# Mutating a minibinder against a bacterial flavodoxin-like protein

Target, a bacterial flavodoxin-like domain-containing protein: MKTLIVYDSFFGNTEKIAQAIGNSLSFKENVETLRVSEVKPEQLIGLELIIVGSPTRVFKPTKAIMNFLNKIPLSGLKGVKVAAFDTRISTANVSSRLLNILVKLFGYAAKPIAYKLEKKGGSLIIPPEGFFVKDSKGPLKDGELERAVDWAKIIMKTL

Starting binder, 65 residues: MAEELVRFFFLQDGKDDPDMLEALEEPIRQAAPHLKKELGIDEKKFLKKLKKAYKRVRKELKAAQ

In silico complex, binder last:
Amino acid sequence: MKTLIVYDSFFGNTEKIAQAIGNSLSFKENVETLRVSEVKPEQLIGLELIIVGSPTRVFKPTKAIMNFLNKIPLSGLKGVKVAAFDTRISTANVSSRLLNILVKLFGYAAKPIAYKLEKKGGSLIIPPEGFFVKDSKGPLKDGELERAVDWAKIIMKTL
Amino acid sequence: MAEELVRFFFLQDGKDDPDMLEALEEPIRQAAPHLKKELGIDEKKFLKKLKKAYKRVRKELKAAQ
Repeated sequence: MKTLIVYDSFFGNTEKIAQAIGNSLSFKENVETLRVSEVKPEQLIGLELIIVGSPTRVFKPTKAIMNFLNKIPLSGLKGVKVAAFDTRISTANVSSRLLNILVKLFGYAAKPIAYKLEKKGGSLIIPPEGFFVKDSKGPLKDGELERAVDWAKIIMKTL
Repeated sequence: MAEELVRFFFLQDGKDDPDMLEALEEPIRQAAPHLKKELGIDEKKFLKKLKKAYKRVRKELKAAQ
């Protein structure tokens, strides 16, 4: 199953999640895990699965991820299975009512990514997922790499 | 309120981004009727506070580098 995992990452947290997913897929010899800046148009040809991940930057994916998605032709992912994830900071220790309302209204990066993938013809095979970091530079919250492995196992079941 | 929002997103992003102020202001504009209804926030007054808080927090974080 030809698979591409595309990610952006400034501090390595999203990269670690992307690598954990790619290494956990049983068909990993057919999986390329690439930073979005390294993706070439030829790598979308014959693609069967694409997984896109981004850190959340003020409720949105990075500009590089959005530019990549926007450049995919309309129907360019027809017949392609798609999934999306993000990394995010927990609001559990934040008492700001304003922040909680804004997060509820605008969410995180994975939903906009999934929406764009579907608009390009992709079939979303799993709900968008978020993985928690302790702060912007990391580390990932304890257990999140294991959750990423588990998420990859669920993806394999839906294929 | 404004300062907490600014600090949270500086922590989440981790670097000085010249577009961050605009990225913070846009959700406030989009949600303005809802924020006024739920929190009594006036859009114009809050955006002024947000700009002031952004400049203050940015200066503080640069001084700590």

The site on the target combines a largely hydrophobic helical face (Leu98, Leu99, Ile101, Leu102, Leu105, Phe106) with loops around Val58, Ile89 and Ser136. The binder meets it mainly through its first two helices. Every structure here is a prediction, and every binding outcome is inferred from those structures without any measurement. Each round mutates the best design so far, called the parent.

## Round 1: phenylalanine 9 to glutamine, aspartate 13 to glutamate, aspartate 19 to serine

In helix 1, Phe9 packs against target Val58, Phe59 and Leu99, and Asp13 forms a salt bridge with target Arg57. Asp19, in helix 2, pairs with target Lys63. Predicted binding is reduced.

Glu13 keeps its bridge, but Ser19 only grazes Lys63. Gln9 hydrogen-bonds to the Val58 backbone while losing Phe59 and Leu99. Either the lost aromatic packing or the lost charge pair could be responsible.

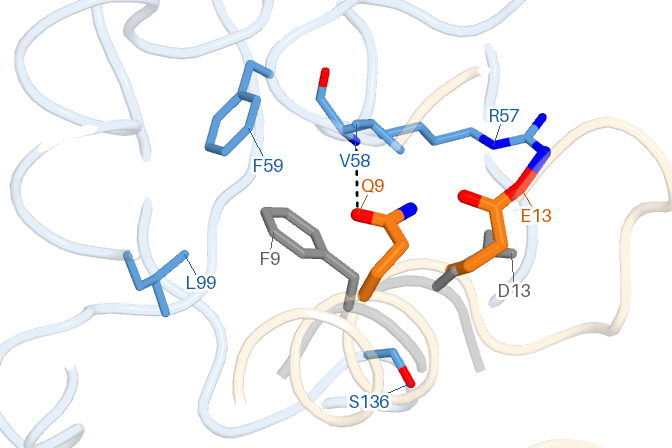
Phenylalanine 9 to glutamine and aspartate 13 to glutamate near target Arg57, Val58, Phe59 and Leu99, with old side chains gray, new ones orange and target residues blue. The close-ups each come from a single predicted structure, whose polar contacts are dashed; the description keeps to bonds found in a majority of the models.

## Round 2: alanine 31 to threonine

Ala31, in helix 2, rests against target Phe106. The mutation is predicted to impair binding.

Thr31 still touches Phe106, but binder Ile28 loses target Leu102. The larger, branched side chain may hold the helix off the surface.

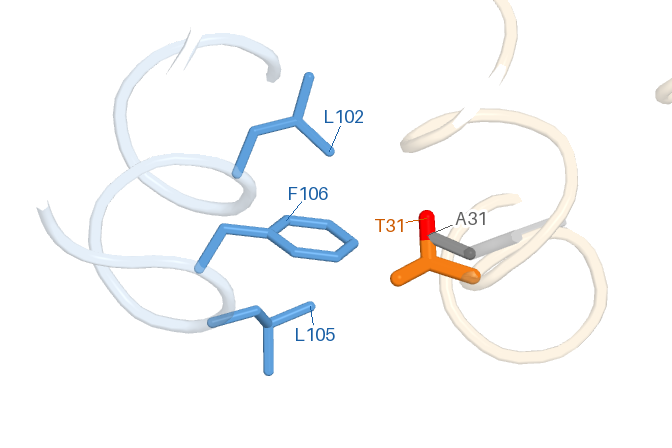
Alanine 31 to threonine, with target Leu102, Leu105 and Phe106.

## Round 3: proline 27 to alanine

Pro27, in helix 2, contacts target Phe59 and Phe106. Predicted binding is essentially unchanged, and the parent is retained.

Ala27 touches both rings, suggesting that a small nonpolar side chain suffices here.

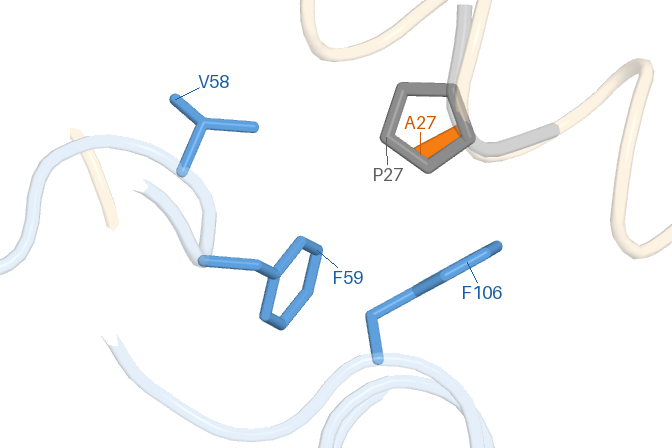
Proline 27 to alanine, with target Val58, Phe59 and Phe106.

## Round 4: aspartate 19 to asparagine, glutamate 38 to proline, leucine 39 to isoleucine

All three sit in helix 2. Asp19 pairs with target Lys63, Glu38 grazes target Arg97 and Ile101, and Leu39 packs against target Arg97, Leu98 and Ile101. Together the mutations are predicted to be harmful.

The variant cannot be placed reliably, so its contacts are unknown. Removing two negative charges and putting proline into a helix are both plausible costs.

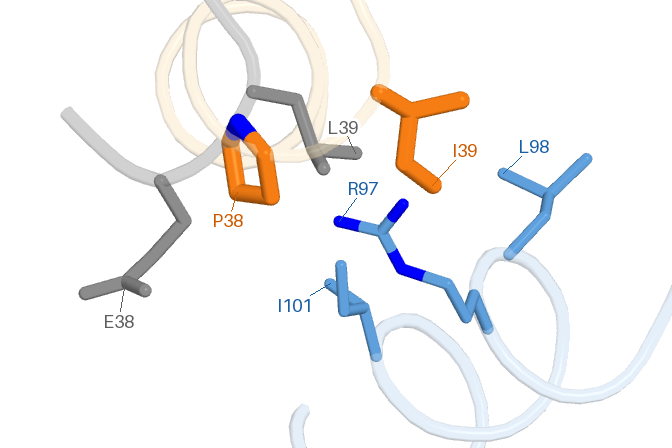
Leucine 39 to isoleucine and glutamate 38 to proline, with target Arg97, Leu98 and Ile101.

## Round 5: lysine 15 to isoleucine, isoleucine 41 to proline, phenylalanine 46 to tyrosine

The loop residues Lys15 and Ile41 lightly touch target Phe10 and Leu98, respectively. Phe46, in helix 3, also lies against Leu98. Predicted binding is sharply reduced.

No dependable binding mode emerges. Proline may distort the loop, or the tyrosine hydroxyl may fit poorly beside Leu98, but no single mutation can be blamed.

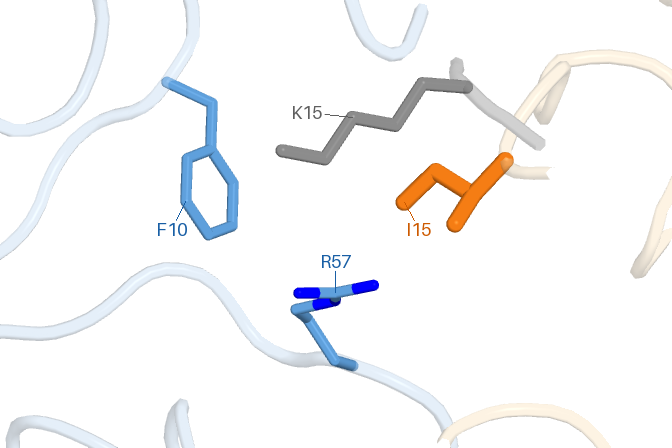
Lysine 15 to isoleucine, with the variant laid onto the parent's pose, near target Phe10 and Arg57.

## Round 6: isoleucine 28 to methionine

Ile28, in helix 2, packs against target Leu102. This mutation is predicted to diminish binding.

Met28 keeps that contact, and binder Gln12 gains one with target Thr56, so the contacts do not explain the decline. Flexible methionine may fit less snugly than isoleucine.

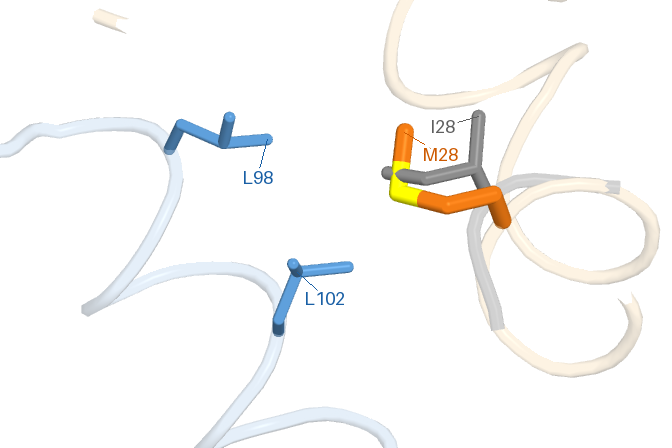
Isoleucine 28 to methionine, with target Leu98 and Leu102.

## Round 7: glutamate 38 to aspartate

From helix 2, Glu38 makes only glancing contact with target Arg97 and Ile101. Shortening it is predicted to be damaging.

Asp38 forms a backbone hydrogen bond with Arg97, which does not account for the result. Aspartate's shorter reach and lower helix propensity are possible causes.

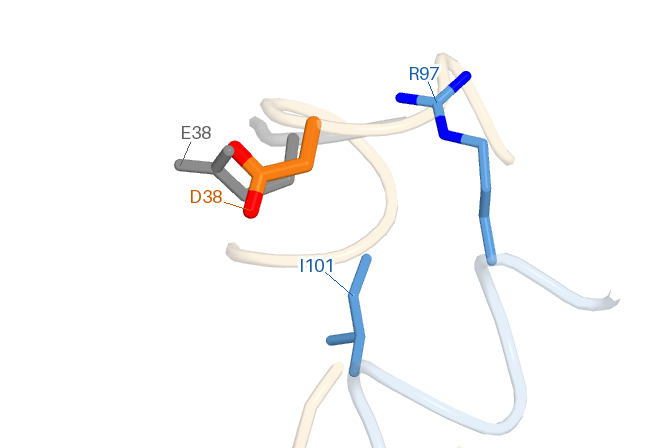
Glutamate 38 to aspartate, with target Arg97 and Ile101.

## Round 8: isoleucine 28 to glutamine

The parent still has Ile28 against target Leu102. With glutamine, predicted binding is greatly reduced.

The binder's placement becomes uncertain. A polar amide probably suits this hydrophobic spot poorly, consistent with the milder penalty for methionine.

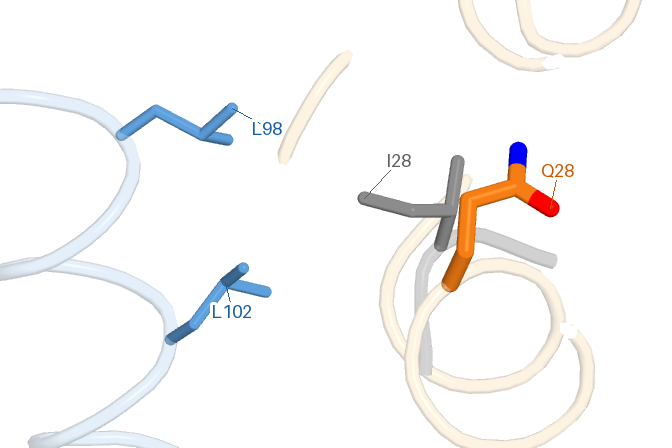
Isoleucine 28 to glutamine, with target Leu98 and Leu102.

## Round 9: glutamate 4 to phenylalanine

Glu4, early in helix 1, just brushes target Ser96. The mutation is predicted to impair binding.

Phe4 finds no lasting partner, and the binder shifts. Its Leu5 trades target Leu102 for Leu98, Met1 loses Leu98, and Phe9 loses Val58, while Gln12 gains target Pro55 and Thr87. This polar edge seems to offer an aromatic ring little to pack against.

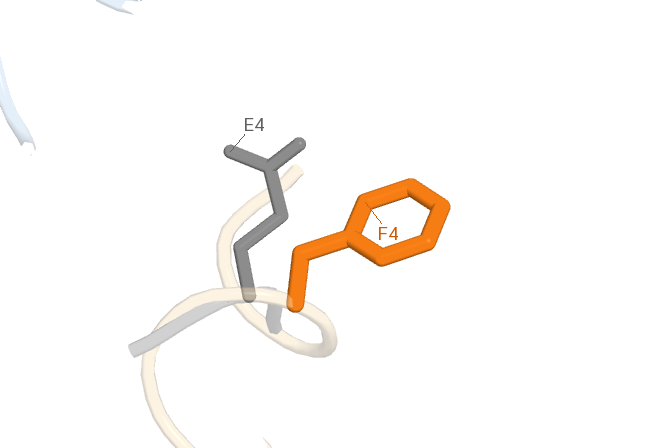
Glutamate 4 to phenylalanine, with the old binder laid onto the new pose and no target residue near enough to draw.

## Round 10: glutamine 12 to glutamate

Gln12, in helix 1, hydrogen-bonds to the backbone of target Thr56 and touches target Ile89. Predicted binding is improved, and this variant becomes the parent.

Glu12 packs against Thr56 and Ile89 and now hydrogen-bonds to the backbone of target Val58. A carboxylate is a strong acceptor for a backbone NH, which may anchor it better in this loop.

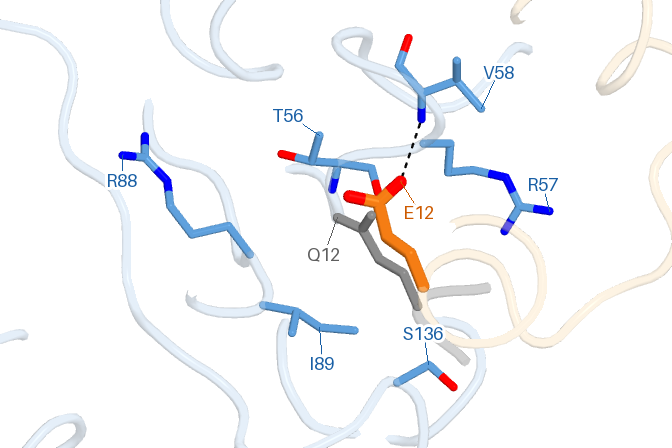
Glutamine 12 to glutamate, with target Thr56, Arg57, Val58 and Ile89.

## Round 11: leucine 11 to arginine

Leu11, in helix 1, has a backbone hydrogen bond with target Ser136. The mutation is predicted to boost binding and is carried forward.

Arg11 keeps that bond, packs against target Ile89, hydrogen-bonds to the backbone of target Lys134 and forms a salt bridge with target Asp135. Binder Phe8 and Lys15 also gain contacts with target Val94 and Phe11, respectively. Arginine's length and charged tip likely let it engage loop groups that leucine cannot.

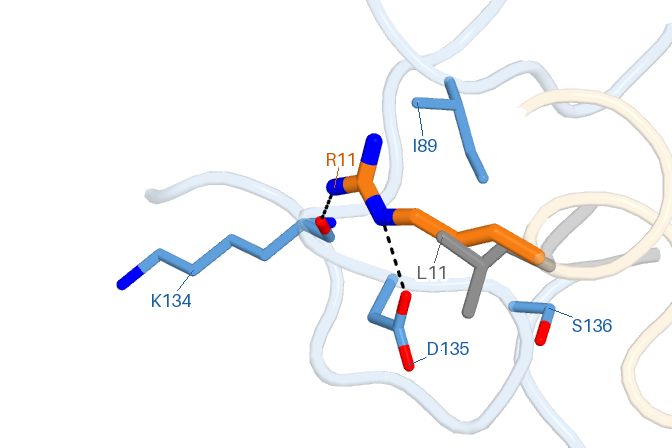
Leucine 11 to arginine, with target Ile89, Lys134, Asp135 and Ser136.

## Round 12: histidine 34 to lysine

His34, in helix 2, lies against target Leu105. Lysine here is predicted to be harmful.

Lys34 keeps Leu105 and adds target Ile101, which binder Leu35 and Glu38 also pick up. However, Leu35 loses target Leu102, and binder Asp13 loses a backbone hydrogen bond with target Arg57. The helix may settle less favorably, despite the added contacts.

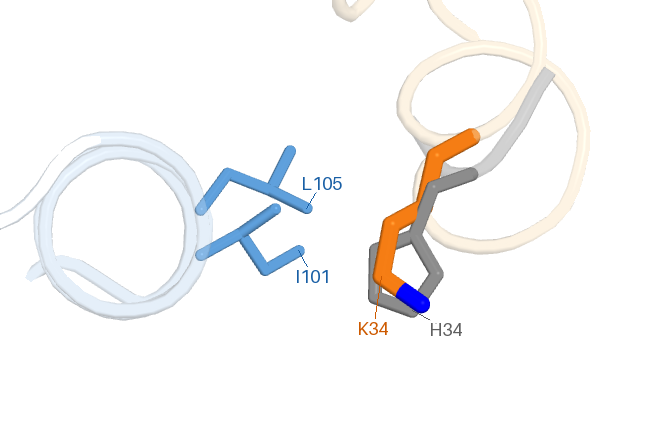
Histidine 34 to lysine, with target Ile101 and Leu105.

## Round 13: leucine 5 to methionine, arginine 11 to proline, proline 27 to lysine

Leu5, in helix 1, packs against target Leu98, Leu99 and Leu102. Arg11 engages target Ile89 and the Lys134 to Ser136 loop, while Pro27 meets target Phe59 and Phe106. The set is predicted to diminish binding severely.

Met5 and Lys27 keep their predecessors' partners, but Pro11 holds no stable contact. Binder Phe8 loses target Thr91, and Glu12 and Asp13 lose hydrogen bonds to target Val58 and Arg57. Proline disrupting helix 1 is a likely explanation, though it is not tested alone.

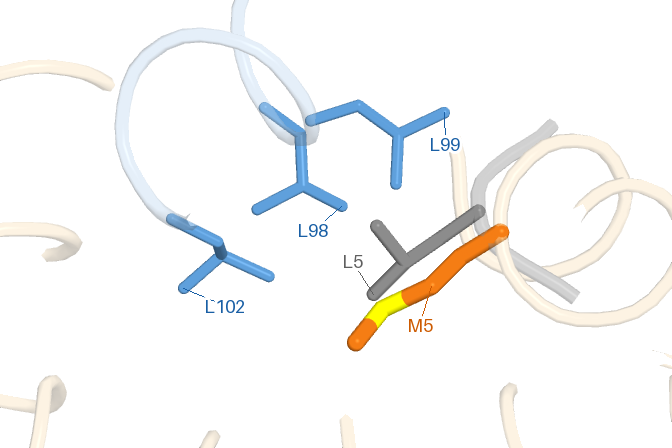
Leucine 5 to methionine, with target Leu98, Leu99 and Leu102.

## Round 14: glutamate 4 to lysine, lysine 15 to isoleucine, proline 27 to alanine

Glu4 grazes target Ser96, Lys15 now packs against target Phe10 and Phe11, and Pro27 contacts target Phe59 and Phe106. The combination is predicted to be advantageous, and all three mutations enter the parent.

Lys4 hydrogen-bonds to the side chain and backbone of target Ser95. Ile15 has no persistent contact, and Ala27 keeps both rings. Binder Arg11 adds a backbone-to-backbone bond with target Ser136, while Asp13 trades its salt bridge with target Arg57 for packing. The Ser95 bonds may contribute, but the gain cannot be assigned to one mutation.

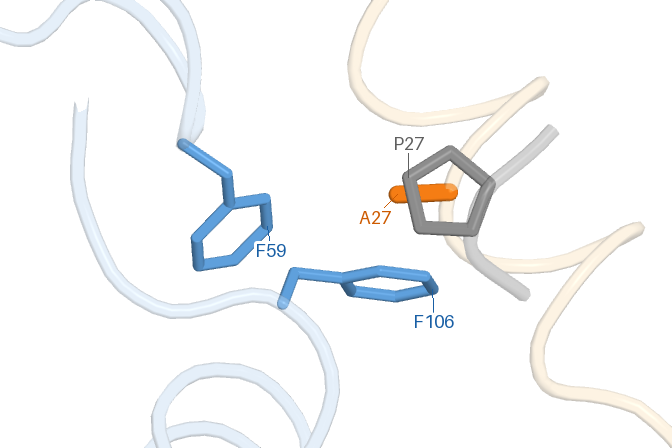
Proline 27 to alanine, with target Phe59 and Phe106.

## Round 15: methionine 20 to serine

Met20, in helix 2, has only marginal contact with target Val58. Predicted binding is strongly reduced.

Ser20 grazes target Arg57 and Val58. Binder Asp13 regains its salt bridge, but Arg11 loses hydrogen bonds to target Lys134 and Ser136, and Leu35 trades target Leu102 for Ile101. Such distant effects suggest that Met20 supports the binder's own packing.

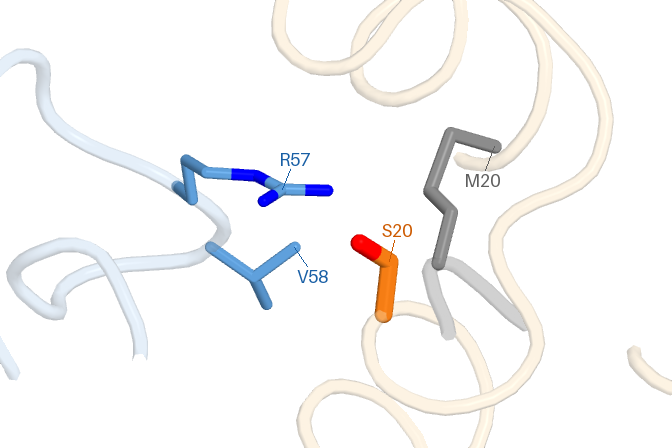
Methionine 20 to serine, with target Arg57 and Val58.

## Round 16: alanine 31 to methionine

Ala31 remains against target Phe106. The mutation is predicted to be highly damaging.

Met31 reaches target Leu102 and Leu105 as well as Phe106, and binder Ile41 gains target Leu98, so lost contacts are not the explanation. Taken with the threonine result, this suggests crowding where the helices approach closely.

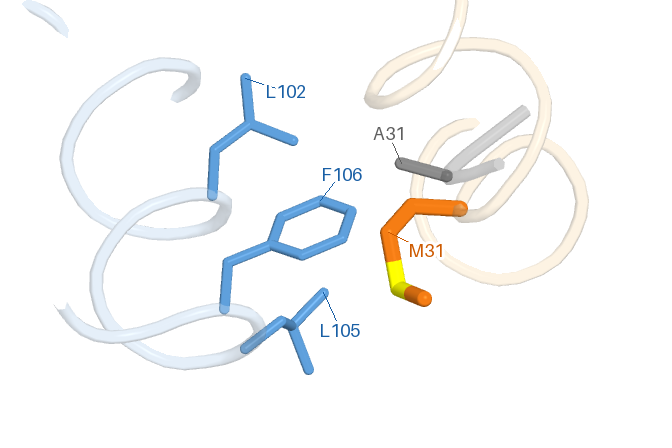
Alanine 31 to methionine, with target Leu102, Leu105 and Phe106.

## The best design

Final binder: MAEKLVRFFFREDGIDDPDMLEALEEAIRQAAPHLKKELGIDEKKFLKKLKKAYKRVRKELKAAQ

The round 14 design is the best overall, carrying Lys4, Arg11, Glu12, Ile15 and Ala27. Its predicted binding is greatly improved over the start, and its interface is modelled with confidence.

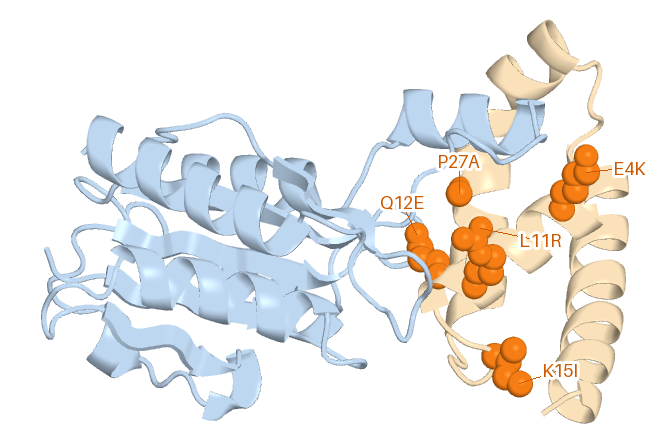
The final complex, with the target pale blue, the binder pale orange and side chains that differ from the start as orange spheres.

## What this target wants from a binder

The predictions favor a hydrophobic center. Binder Phe8 and Phe9 cover target Ile89, Val58, Phe59 and Leu99, while Leu5, Ile28, Leu35, Leu39 and Phe46 meet the face around target Leu98 and Leu102. Isoleucine is preferred at position 28. Beside target Phe106, position 27 accepts proline or alanine, and position 31 does best with alanine.

At the target's loops, the predictions favor charged side chains that can hydrogen-bond: Glu12 at the Val58 backbone, Arg11 at Lys134 to Ser136 and, less certainly, Lys4 at Ser95. Binder Asp17, Asp19 and Glu38 pair with target Arg57, Lys63 and Arg97 in the final model.

The predictions disfavor extra bulk at binder position 31, glutamine at 28, phenylalanine at 4, lysine at 34, aspartate at 38 and serine in place of Met20. New prolines also appear risky, although they are tried only alongside other mutations.